Client: How does a binder grip a site that mixes exposed aromatic rings and a greasy patch with a strand edge needing hydrogen bonds? The target is ferrous iron transport protein A from an Anaerolineaceae bacterium, and the binder is a nanobody.

Target sequence: MQQELKPLSDLVNGTHALIHHFSGGKEFKNRLLVLGFTIGAEVVVWQNFGSGPIIIAVKDSHVALGRGEAKKVIAEVLNKR

Starting nanobody: QVQLVESGGGLVQPGGSLRLSCAASGFTVSTYDVAWFRQAPGKEREGVSWLSSSDGSTTYVDSVKDRFTISRHNANNTVYLQMNMLKPEDTAIYYCAAARVTYGGGIYPATLYWGQGTQVTVSS

In silico complex, binder last:
């Protein structure tokens, strides 16, 4: 059974996921790494209204991503309550 | 200077209703995305309901959909959460939150404001 991989921009509010990979370039990856988006890190979608910025809870902080940026972060969806 | 103050929590029987209020001061609530979160004993804080500042659209977590309604009353700068058909599993501290909306691309730390919380207990 294949795990469900989705860009962060497609995840609904409250979704838990593990960072799987990035489809952006080196500078993009480095910026996300500084903010805690390491491969395998657990994140929670704090806010995604389908338009405007997406707010992700990662480690001890909240990070806002533009939708274009969020499309480049691919995560494995978890079934957490 | 920004402050969110929740009220309206209490003890209620299963199947009952309760309305939570979140009074905002130091900013105009209609210009922020607002949300309700809750934290049950022994669990992580989870989002419950969201209200977009841009178009007024609402979103709910599946477990409360069709039972809870988020609304905003701009005249008194207050956000509400109407909770109907309450269940024991809705027992939690409920927090009001507001997020400053920034339009455009980028990656940046988010600025959020939180209230102190109000206890809701659903028990017979």
């Amino acid at each position: 059974m294949q795990q469900e991989l989705k860009p962060l921009s497609d995840l609904v509010n409250g979704t838990h996921a593990l960072i799987h990979h990035f489809s952006g370039g080196k500078e993009f990856k480095n910026r996300l790494l500084v903010l805690g988006f390491t491969i395998g890190a657990e994140v929670v979608v704090w806010q995604n209204f389908g338009s405007g910025p997406i707010i992700i809870a990662v480690k001890d902080s909240h990070v806002a991503l533009g939708r274009g940026e969020a499309k480049k972060v691919i995560a494995e969806v978890l079934n957490k309550r | 200077q920004v402050q969110l103050v929740e009220s309206g929590g209490g003890l209620v029987q299963p199947g009952g209703s309760l309305r939570l209020s979140c009074a905002a001061s130091g900013f105009t609530v209609s210009t922020y995305d607002v949300a309700w979160f809750r934290q049950a004993p022994g669990k992580e804080r989870e989002g419950v309901s969201w209200l977009s500042s841009s178009d007024g659209s609402t979103t709910y977590v599946d477990s409360v959909k069709d039972r809870f309604t988020i609304s905003r009353h701009n005249a008194n700068n207050t956000v509400y959460l109407q909770m109907n058909m309450l269940k024991p599993e809705d027992t939690a501290i409920y927090y009001c939150a507001a997020a400053r909306v920034t339009y455009g691309g980028g990656i940046y730390p988010a600025t959020l404001y939180w209230g102190q919380g109000t206890q809701v207990t659903v028990s017979s």

Consultant: It needs both backbone pairing and side-chain fit. Binder CDR3 residues G106, Y108 and A110 pair with the backbone of target G66, A64 and H62, while binder I107 nestles among target F28, R31 and L32. Binder F37, A97, L112 and W114 surround target W46, and binder D33, W50 and S52 meet target F49. Numbering is sequential along each chain. Every structure and outcome here is computed, and none is measured.

Client: What does A110V in CDR3 do?

Consultant: Predicted affinity rises sharply, and this variant becomes the working design. Valine keeps the backbone bond to target H62 and reaches target A64, while binder V101 takes over contact with target I55. Its branched side chain suits a strand and probably fills this nonpolar spot better.

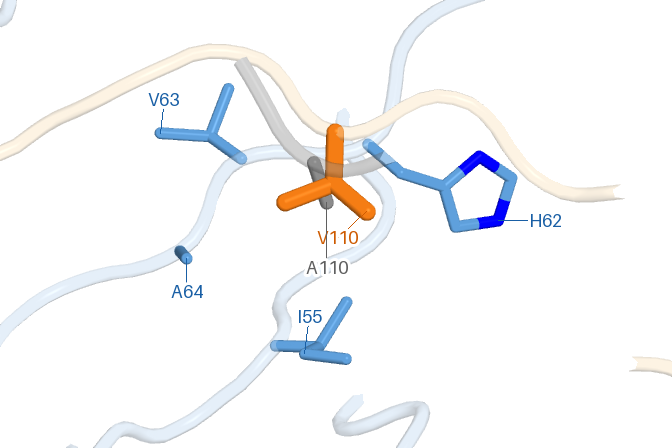
A110V beside target I55, H62, V63 and A64, with the old side chain gray, the new one orange and target residues blue. Each close-up shows one of several predicted models, with close polar atoms joined by dashes; the text counts only contacts that most of the models share.

Client: And V110Q at the same position?

Consultant: Computed binding goes down. Glutamine holds the backbone bond and touches target I55 and V63, but leaves target A64. A polar amide seems less suited to this surface, so valine stays.

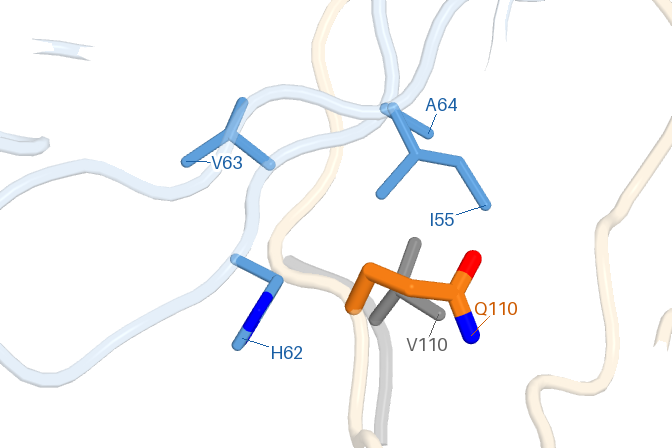
V110Q with target I55, H62, V63 and A64.

Client: What about D33S in CDR1, L51V in CDR2 and P109F in CDR3?

Consultant: Predicted affinity falls. Serine still hydrogen-bonds to target Q47 and valine remains peripheral, but phenylalanine finds no lasting partner. The nanobody shifts, and its G106 loses the bonds to target G66 and E69. Removing proline may reshape the loop, though the mutations are not separated here.

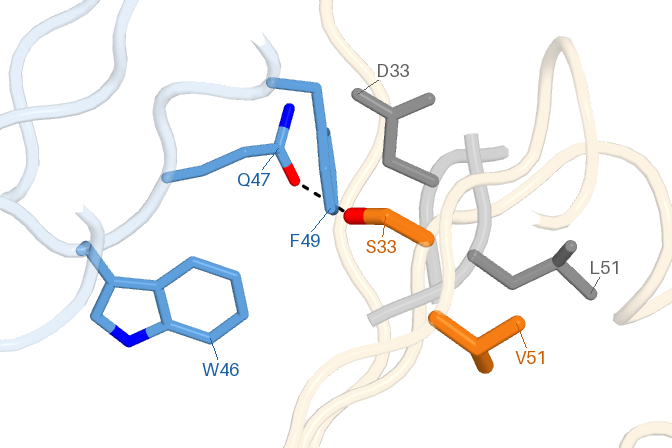
D33S and L51V near target W46, Q47 and F49.

Client: How do D33N, S52Q and L112H fare, one in each CDR?

Consultant: Computed binding goes down steeply. Their predecessors meet target Q47, F49, W46 and H62, but this variant has no reliably predicted placement, so contacts cannot explain the loss.

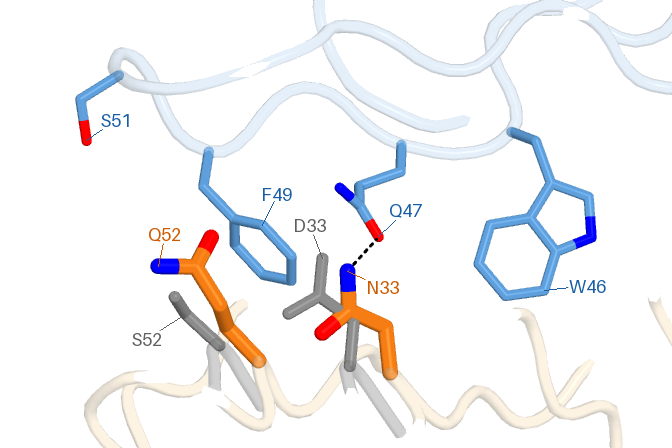
D33N and S52Q with target W46, Q47, F49 and S51.

Client: What happens with L51M and S57W in CDR2, plus A97F in CDR3?

Consultant: There is a large fall in predicted affinity. Methionine and tryptophan find little to hold, and binder positions 35, 97 and 99 all lose contact with target W46. Phenylalanine may crowd the space that alanine leaves for that ring, although any of the three could contribute.

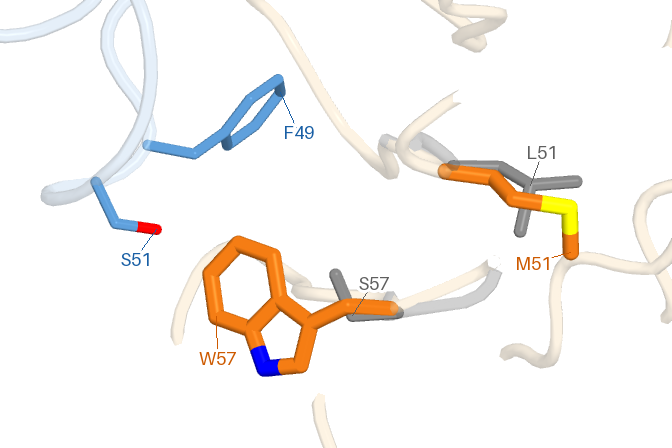
S57W and L51M near target F49 and S51, with the old binder laid onto the new pose.

Client: And G105F in CDR3?

Consultant: It lowers computed binding. Glycine grazes target G66 and E69, whereas phenylalanine makes no consistent contact. The loop presumably gives up flexibility without burying the new ring.

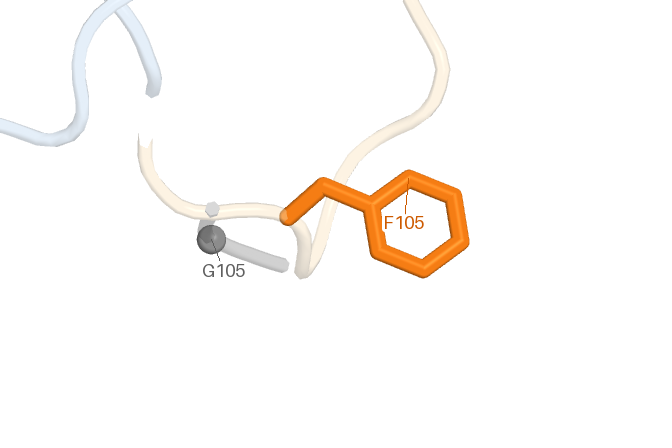
G105F with the old binder laid onto the new pose and no target residue near enough to draw.

Client: What does S52D do in CDR2?

Consultant: Predicted affinity falls a long way. Serine rests against target F49, and aspartate loses that contact. A carboxylate is costly to strip of water and is probably a poor neighbor for an aromatic face.

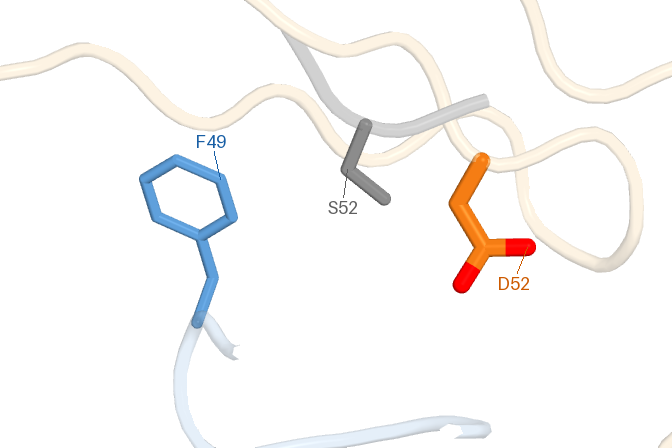
S52D beside target F49.

Client: How about G106V in CDR3?

Consultant: Computed binding goes down heavily. The backbone bond to target G66 survives, but the bond to target E69 gives way to simple contact, and binder I107 loses its backbone bond to target R31. A branched side chain appears to distort this close approach.

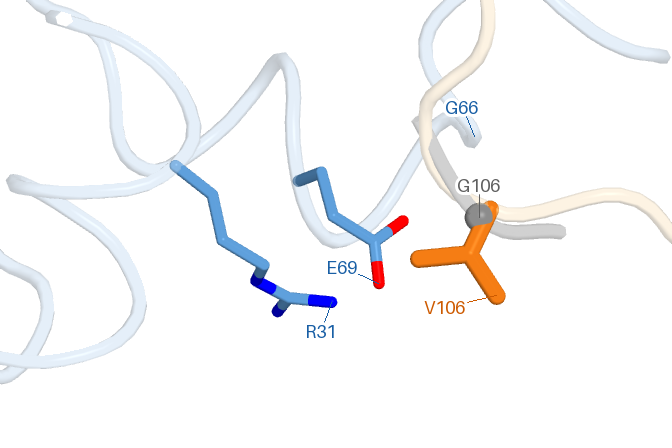
G106V with target R31, G66 and E69.

Client: What does S52R do in CDR2?

Consultant: Predicted affinity rises, so the working design now carries A110V and S52R. Arginine keeps contact with target F49 and adds hydrogen bonds to the backbone and side chain of target S51. Its length likely lets it lie along the ring while reaching partners beyond serine's range.

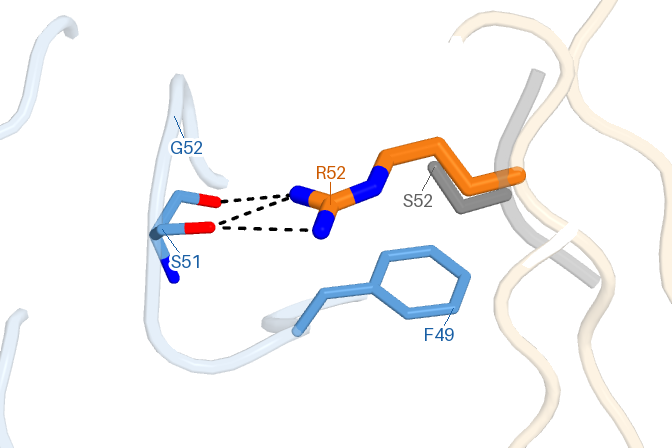
S52R with target F49, S51 and G52.

Client: And D33N, R52Y and A97Y together, across the CDRs?

Consultant: Computed binding drops sharply. No trustworthy arrangement of the complex emerges, so the new contacts are unknown. The mutations replace partners of target Q47, S51 and W46 at once, and none can be singled out.

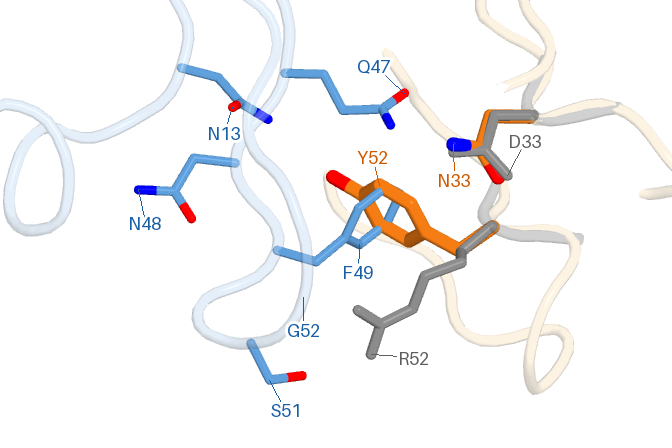
R52Y and D33N near target Q47, F49 and S51, with the variant laid onto the earlier design's pose.

Client: What about W50M in CDR2 with G105Q and G106R in CDR3?

Consultant: Predicted affinity falls greatly. Methionine keeps tryptophan's neighbors but cannot donate its hydrogen bond to the backbone of target W46. Glutamine has no stable partner, and arginine, like valine before it, loses the bond to target E69. Either missing bond could matter.

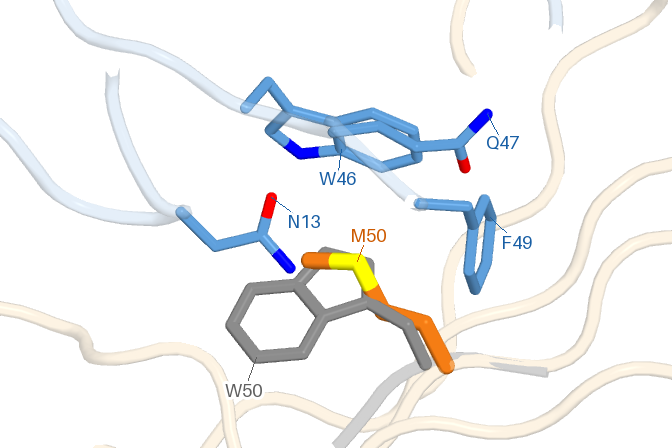
W50M among target N13, W46, Q47 and F49.

Client: How does D33N fare alone in CDR1?

Consultant: Computed binding goes down. Asparagine still touches and hydrogen-bonds to target Q47, so the local contacts do not explain why. Aspartate's charge may be useful here.

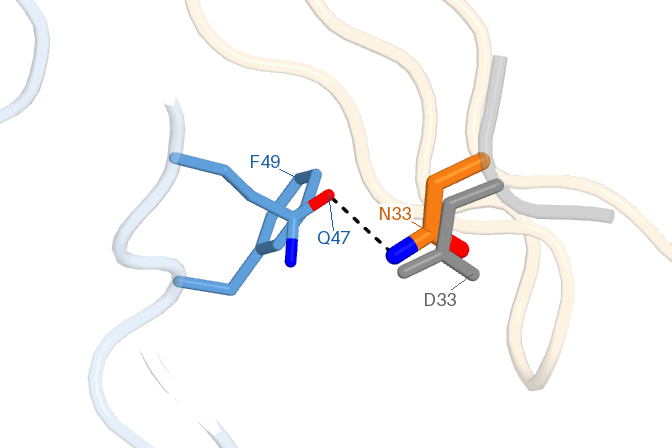
D33N beside target Q47 and F49.

Client: And S57A in CDR2?

Consultant: Predicted affinity is essentially unchanged. Both side chains lean on target F49, suggesting that the hydroxyl adds little. The working design keeps serine.

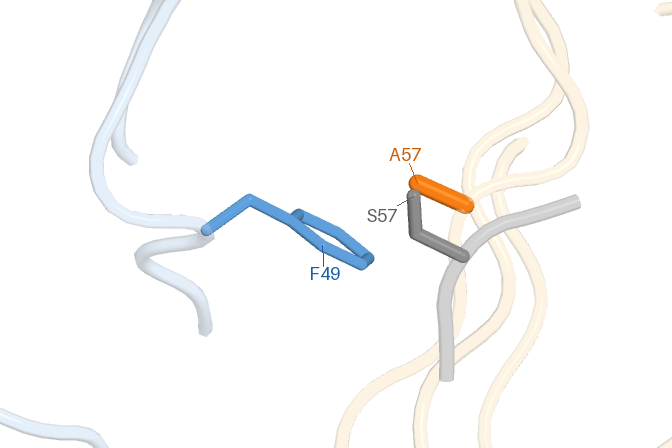
S57A beside target F49.

Client: What comes of Y103R, G104R and L112V, all in CDR3?

Consultant: Computed binding goes up, and all three join the working design. Binder R103 only brushes target P53, where tyrosine sits more firmly, and binder R104 adds a glancing contact with target R67. Valine retains leucine's contacts with target W46 and H62, while binder A99 regains target W46. A smaller side chain might let that ring settle better, but no mutation can take individual credit.

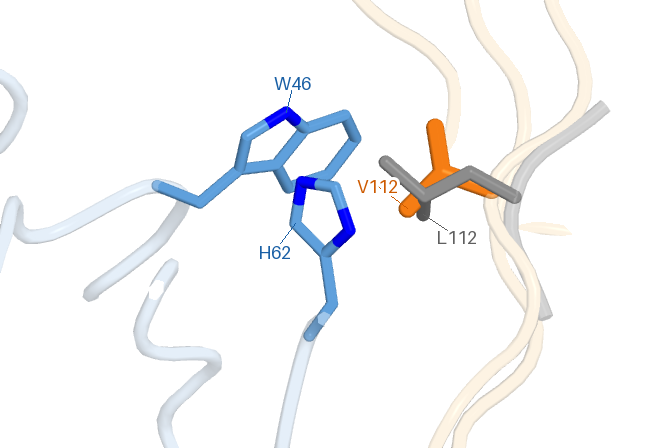
L112V with target W46 and H62.

Client: What about D33M in CDR1 with R103G and Y108F in CDR3?

Consultant: Predicted affinity falls steeply. Methionine trades the hydrogen bond to target Q47 for contact with target W46 and F49. Glycine stays marginal, and phenylalanine preserves the pairing with target A64. The lost polar bond is a plausible cause, though it is not isolated.

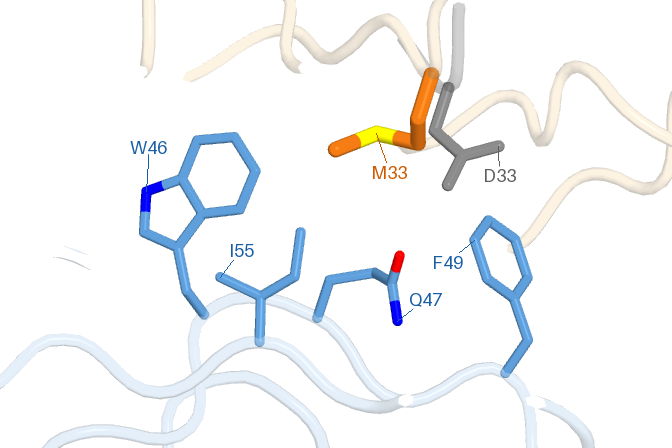
D33M with target W46, Q47, F49 and I55.

Client: And D33Q, W50M and I107M, one per CDR?

Consultant: Down goes computed binding. Glutamine loses the hydrogen bond to target Q47, and binder M50 loses the one to target W46. Binder M107 stays in the helical patch but swaps target L35 for L65 and gives up the backbone bond to target R31. Nonpolar contact apparently does not make up for these bonds.

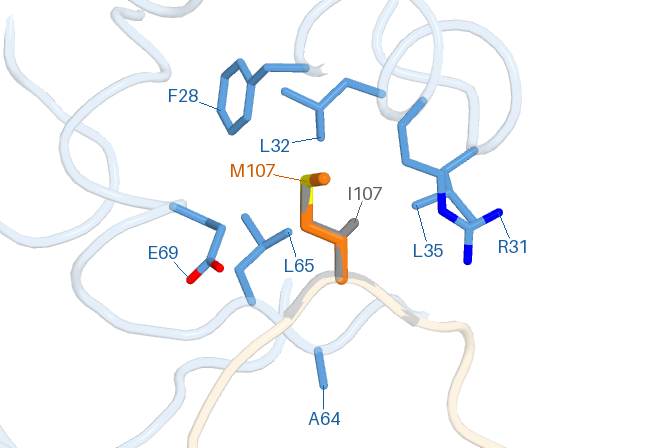
I107M among target F28, R31, L32, L35, L65 and E69.

Client: What does P109R do in CDR3?

Consultant: Predicted affinity takes a large fall. Proline lies against target L35, while arginine merely skims target A64. Binder G106 loses both hydrogen bonds and binder I107 leaves target F28, as in the variant containing P109F. This suggests that proline's rigid ring holds the loop in shape.

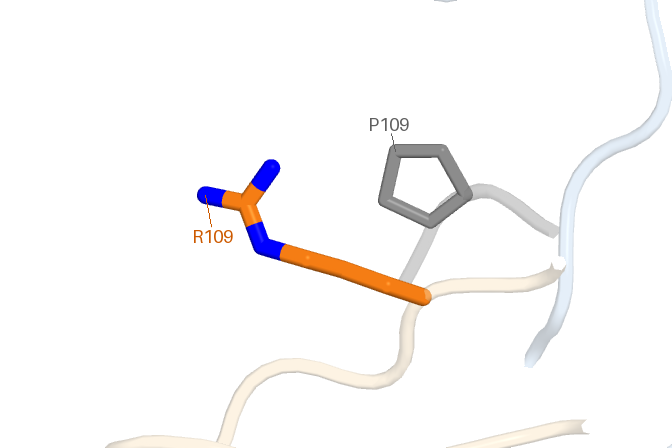
P109R with the old binder laid onto the new pose and no target residue near enough to draw.

Client: Which design comes out best overall?

Consultant: The one carrying S52R, Y103R, G104R, A110V and L112V, whose predicted affinity is far above that of the start.

Its sequence: QVQLVESGGGLVQPGGSLRLSCAASGFTVSTYDVAWFRQAPGKEREGVSWLRSSDGSTTYVDSVKDRFTISRHNANNTVYLQMNMLKPEDTAIYYCAAARVTRRGGIYPVTVYWGQGTQVTVSS

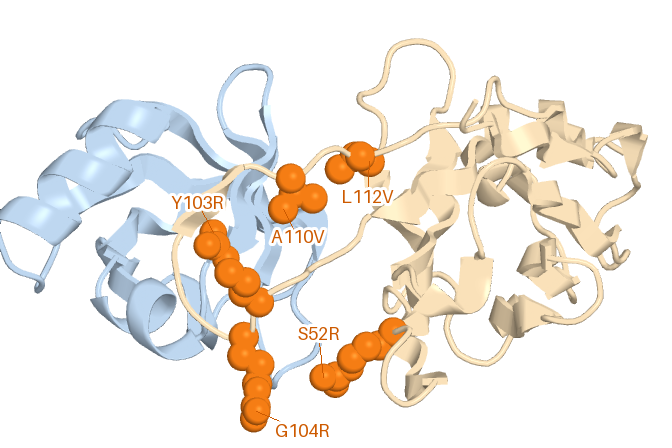
The whole final complex, with the target pale blue, the binder pale orange and side chains that differ from the start as orange spheres.

Client: So what does this target want from a binder?

Consultant: The predictions favor a CDR3 that pairs its backbone with target H62, A64 and G66. On the binder, that goes with glycine at 106, isoleucine at 107 against the helical patch, proline at 109 and a compact, nonpolar valine at 110. Around target W46, they favor small binder residues at 97 and 99, an aliphatic one at 112, and the aromatic F37 and W114, though only 97 and 112 are varied, and only in combinations.

Near target Q47, F49 and S51, they favor binder side chains that both fit closely and hydrogen-bond: aspartate at 33, tryptophan at 50 and arginine at 52. They disfavor a negative charge at binder position 52, a polar amide at 110, bulk at 105 or 106 and probably 97, and the loss of proline at 109.